Side-chain recognition between a minibinder and a TusA family sulfurtransferase

The target was a bacterial sulfurtransferase of the TusA family, a group of small sulfur carrier proteins.

Target sequence: MEKVRAVAVTLVDARGEICPYPLIMTQRAMTARAPGERLKVLVDYPMSVEDIPRWAEGAGHRVLRVEKIGNAEWEIEIEKV

The binder was a helical minibinder of 66 residues, starting from this sequence: SREREILRFFRDNVDDIVDFFYDNIERLSEEFLEMFRQLSREEVKRRYRRNPEALRLFFMFFLRRQ

Here is the predicted structure of the unmutated complex.
């Protein structure tokens, strides 16, 4: 079985936050990343699932996945480009 | 300072400000309506009480788009 290459991943836990803070937290965390590094963003209401990926793509970053990980919880993984 | 006074106003009036938006929701833009439809009014109040700066920023960002 081939080993997946390790990539630096930073957790941004925005559960319990409200507009516009989940997006602001993600933007601030991305500023501190180097190209190729990743964020894993946790959110718990559906608007964040739409606005965070939209911002990330508009900013030139790569949205790797958007995944529901529990009741009313989502994980968004973004790679800084 | 003026910034501290503005934040105090939002902190002290979260419930009233949120109620105002909900009571007048039909007069707001579709983008704004969608944001508030995704959470219950009480949950919106709880989150803004915990972080009144978010409410102040929301006021600045979304109302300027009008």
């Amino acid at each position: 079985m081939e080993k997946v290459r390790a990539v630096a991943v930073t957790l941004v836990d925005a559960r319990g936050e409200i507009c516009p803070y989940p997006l602001i937290m993600t933007q601030r965390a991305m500023t501190a990343r180097a190209p190729g590094e990743r964020l894993k963003v946790l959110v718990d209401y559906p608007m964040s699932v739409e606005d965070i990926p939209r911002w990330a793509e508009g900013a030139g970053h790569r949205v790797l996945r958007v995944e529901k990980i529990g009741n009313a919880e989502w994980e968004i993984e973004i790679e800084k480009v | 300072s003026r910034e501290r006074e503005i934040l105090r106003f939002f902190r002290d009036n979260v419930d009233d400000i949120v109620d105002f938006f909900y009571d007048n929701i039909e007069r707001l833009s579709e983008e704004f309506l969608e944001m508030f439809r995704q959470l219950s009014r009480e949950e919106v109040k709880r989150r803004y009480r915990r972080n009144p700066e978010a409410l102040r920023l929301f006021f600045m960002f979304f109302l300027r788009r009008q």

The site on the target had two main parts. One ran from G16 to Y21 and offered exposed loop backbone alongside the nonpolar I18, C19 and P20. The other was a hydrophobic patch of Y45, P46 and M47, bordered by the charged D44, E50, D51 and R54. All structures and binding outcomes described here were computed, not measured.

The first variant combined the binder mutations M35->Y and R47->F, and its predicted affinity was far lower than that of the start. M35 had rested against target C19 and M47. R47 had lain along target G16 and I18, hydrogen bonded to the backbone of E17 and formed a salt bridge with D44. Phenylalanine can make neither polar interaction, but the variant could not be placed reliably, and the effects of the two mutations could not be separated.

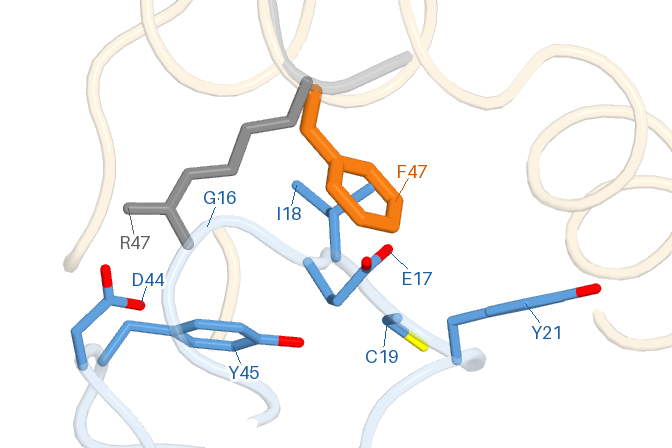
R47->F, with the variant laid onto the earlier pose, showing the old side chain in gray, the new one in orange and target residues including E17, I18 and D44 in blue. In every panel, a dashed line is a polar contact in that particular model; the text goes by what most predictions agree on, which may be fewer bonds.

V44->L, in the binder's third helix, was predicted to be severely damaging. Valine had packed against target I18, and with leucine no dependable binding mode emerged. Both are hydrophobic, so the likely difficulty was shape: leucine reaches farther and may not have fitted the same space.

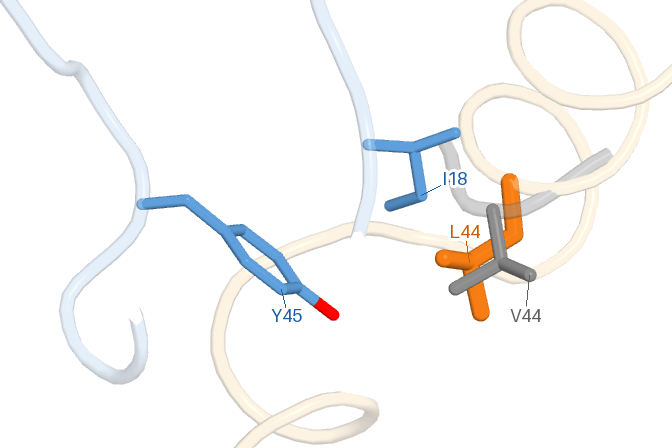
V44->L beside target I18 and Y45.

With L39->Y, in the second helix, the design came out behind the start in the prediction. Leucine had leaned on target Y45, whereas the placement of the tyrosine variant was uncertain. A rigid ring with a polar tip may have been harder to accommodate there.

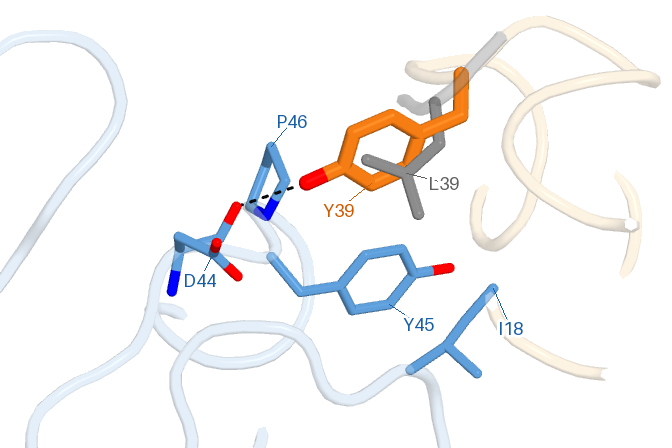
L39->Y with target I18, D44, Y45 and P46.

The mutation F32->D was predicted to be advantageous, and this variant became the best design so far. Neither side chain kept a lasting contact with the target. Elsewhere, binder M35 gained contact with target I18, while binder L57 and F62 lost theirs with target Y21 and C19, respectively. These mixed shifts did not readily explain the gain.

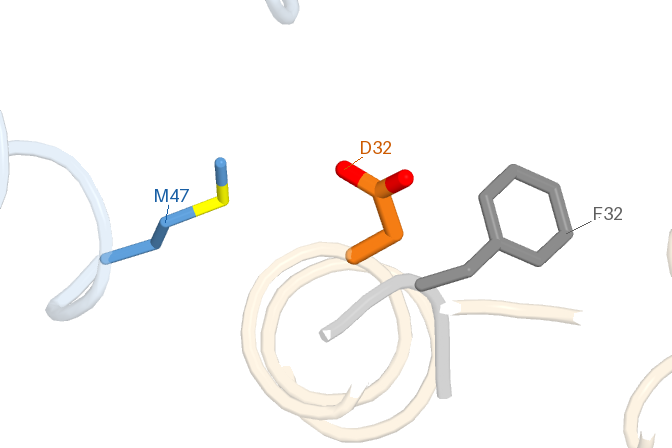
F32->D, shown with target M47.

Made on that new background, Y48->L gave a much lower predicted affinity. The tyrosine had both covered target I18 and hydrogen bonded to the backbone of C19. Leucine is shorter and has no hydroxyl, and the lack of a convincing complex suggested that the tyrosine had helped anchor the binder on this loop.

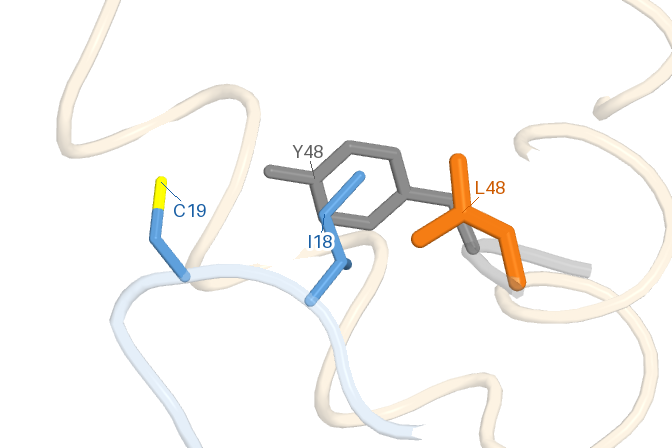
Y48->L next to target I18 and C19.

Q38->I was predicted to be harmful. Glutamine had touched target P46 and formed a hydrogen bond with the backbone of M47. Isoleucine retained only the P46 contact, so it seemingly gave up a polar interaction without reaching any new surface in return.

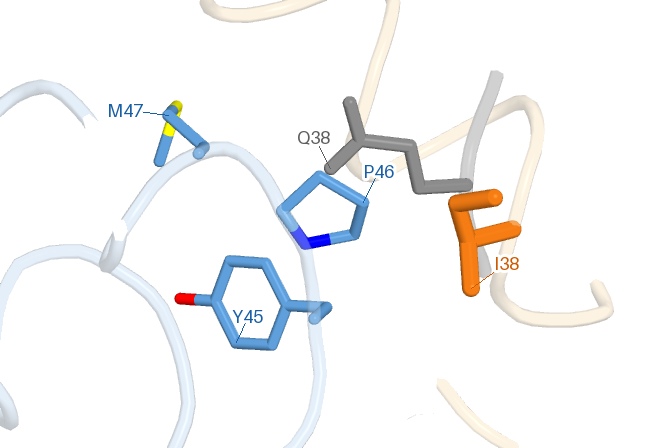
Q38->I with target Y45, P46 and M47.

A variant pairing L39->S with A54->T came out far behind in the prediction. Binder L39 had met target Y45, and A54, in the fourth helix, had sat against target Y21; afterwards no arrangement could be trusted. Serine may have removed useful hydrophobic surface, and branched threonine may have crowded Y21, but neither was tested alone.

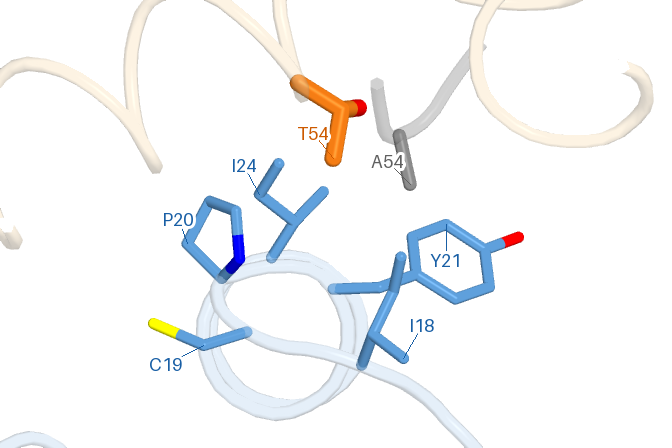
A54->T among target I18, C19, P20, Y21 and I24.

Predicted affinity was also far lower with R47->M. The binder's arginine had engaged target G16, E17, I18 and D44, and the methionine variant found no well-defined position. Methionine resembles the nonpolar stem of arginine but lacks its charged head, which suggested that the D44 salt bridge and the E17 backbone hydrogen bond mattered. The phenylalanine tried earlier lacked the same features.

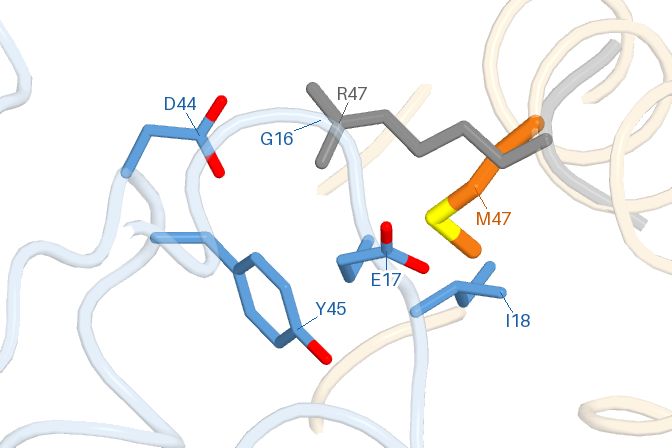
R47->M, with the variant laid onto the earlier pose, near target G16, E17, I18, D44 and Y45.

Q38->W was predicted to be helpful and joined F32->D in the best design so far. The glutamine's hydrogen bond to the target M47 backbone disappeared, but the indole kept P46 and spread onto target Y45, A72 and W74. This broader packing probably repaid the lost bond, as the smaller isoleucine had not. The gain came even though binder E34 now lay near the similarly charged target E50.

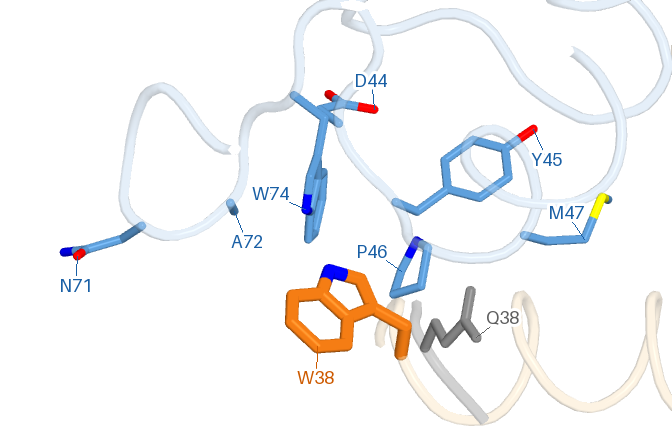
Q38->W with target residues including Y45, P46, M47, A72 and W74.

In the loop between the binder's third and fourth helices, N51->D was predicted to be strongly damaging. Asparagine had only grazed target E17 and Y21, yet the aspartate variant could not be docked with any certainty. Since the two side chains are nearly the same shape, a new negative charge near target E17 was a plausible cause.

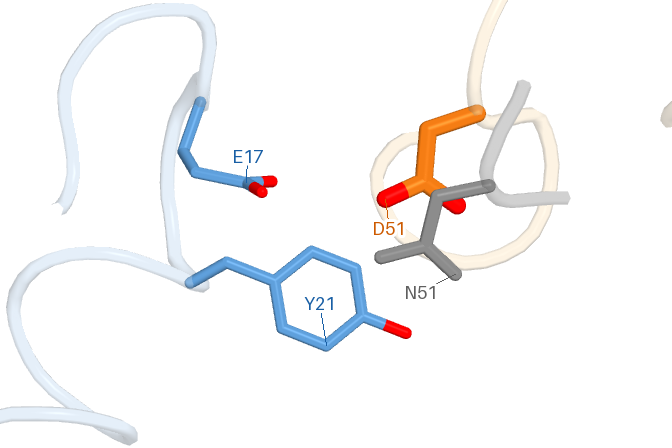
N51->D near target E17 and Y21.

E34->F came out behind the best design so far in the prediction. It removed the negative charge near target E50 and laid a ring against P46 and M47, but binder L39 lost its contact with target Y45. The new packing may have come at the expense of a better fit farther along the helix.

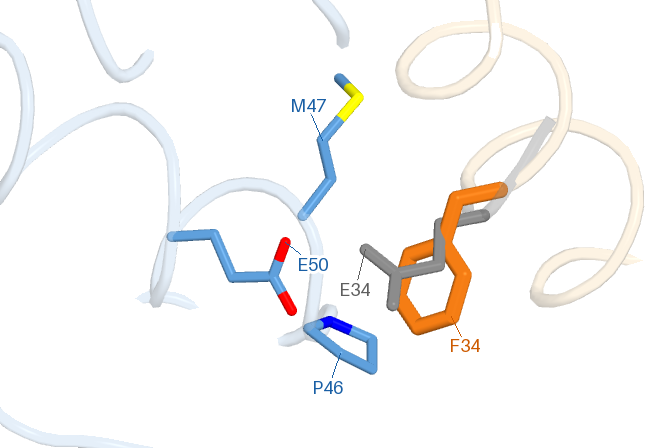
E34->F with target P46, M47 and E50.

Together, Y48->F and A54->S lowered predicted affinity sharply. The original residues had engaged target I18, C19 and Y21, and the variant had no credible bound structure. Phenylalanine kept the ring but lacked the hydroxyl for bonding to the C19 backbone, while serine added a polar group where alanine had met Y21. Either change, or both, could have been responsible.

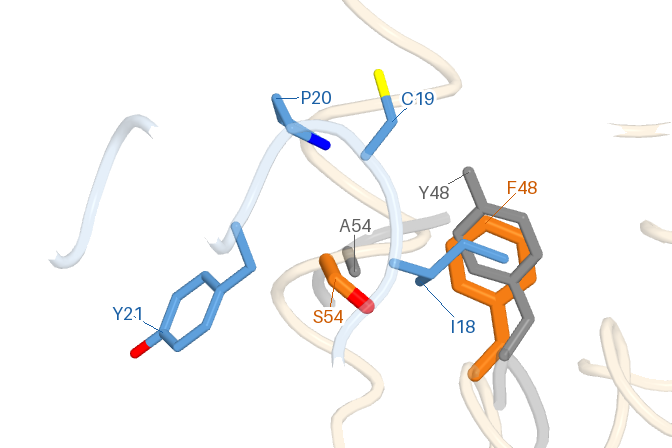
Y48->F and A54->S with target I18, C19, P20 and Y21.

Predicted affinity was higher with F61->M, which was carried forward. Phenylalanine had made no persistent contact with the target, whereas methionine settled against target P20. Its flexible chain presumably reached a surface that the rigid ring could not, extending the grip of the fourth helix.

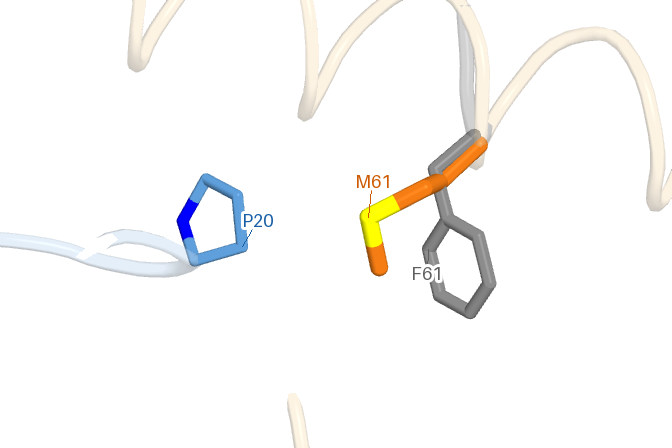
F61->M and target P20.

The mutation E31->Y was predicted to be damaging. Glutamate had lain against target M47 and formed a salt bridge with target R54, although the target's acidic E50 and D51 were also close. Tyrosine held no stable contact at all. The salt bridge and packing apparently outweighed the nearby repulsion.

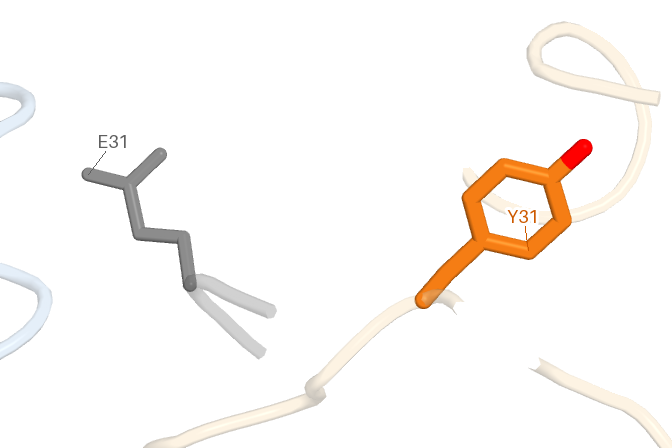
E31->Y, with the old binder laid onto the new pose and no target residue close enough to be drawn.

With N51->F, the design fell far behind in the prediction. The ring packed against target E17 and Y21, which asparagine had merely brushed, but binder E53 lost its contact with Y21. Added bulk may have disturbed the seating of the fourth helix. Taken with the aspartate result, this pointed to a need for a small, neutral residue.

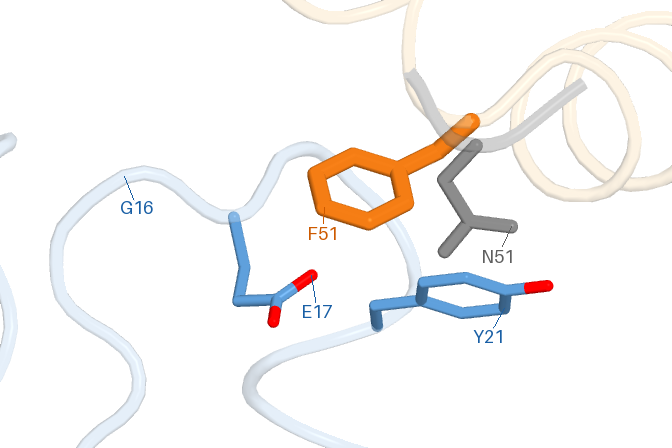
N51->F beside target G16, E17 and Y21.

The combination of L33->R and M35->I came out ahead in the prediction, and both were kept. Position 33 had no consistent target contact before or after. Isoleucine retained methionine's contacts with target C19, Y45 and M47 but gave up I18, which binder L39 picked up. Binder E34 and W38 gained contact with target M47, and W38 left target W74. The second helix may have seated better, though neither mutation could be credited alone.

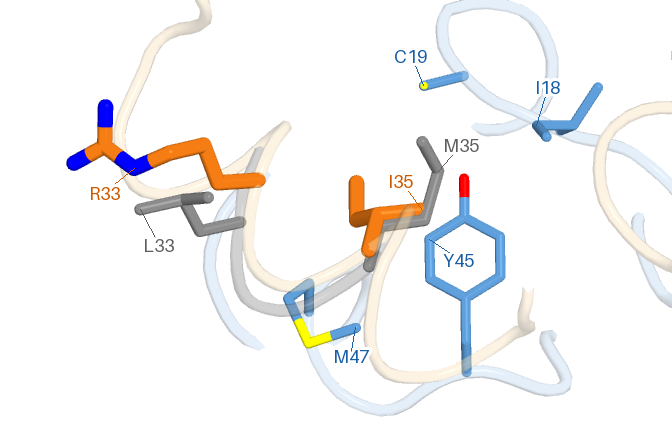
M35->I and L33->R with target I18, C19, Y45 and M47.

The best design overall carried F32->D, L33->R, M35->I, Q38->W and F61->M. Its predicted affinity was far higher than that of the start, and its interface was modelled with confidence.

Final sequence: SREREILRFFRDNVDDIVDFFYDNIERLSEEDREIFRWLSREEVKRRYRRNPEALRLFFMMFLRRQ

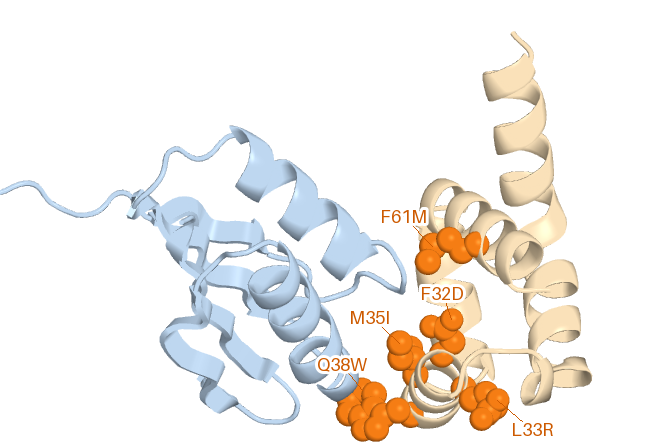
The whole final complex, with the target in pale blue, the binder in pale orange and side chains that differ from the start as orange spheres.

Along the target's G16 to Y21 stretch, the predictions favored precise polar anchors surrounded by closely fitted packing. These were an arginine at binder position 47, reaching the target E17 backbone and D44, and a tyrosine at 48, reaching the C19 backbone. Around them, the preferred binder residues were a compact valine at 44, a small, neutral asparagine at 51 and a flexible methionine at 61. Alanine at 54 was retained, although it was only changed in pairs.

Over the target's Y45 to M47 patch, the predictions favored a broad aromatic residue at binder position 38, leucine at 39 and a glutamate at 31 to pair with target R54. Isoleucine suited position 35, at least alongside arginine at 33, and aspartate was preferred to phenylalanine at the noncontacting position 32. The changes to avoid were stripping the polar groups from the anchors, enlarging 39 or 44, placing bulk or negative charge at 51, and adding aromatic rings, as at 31 or 34, that cost existing contacts.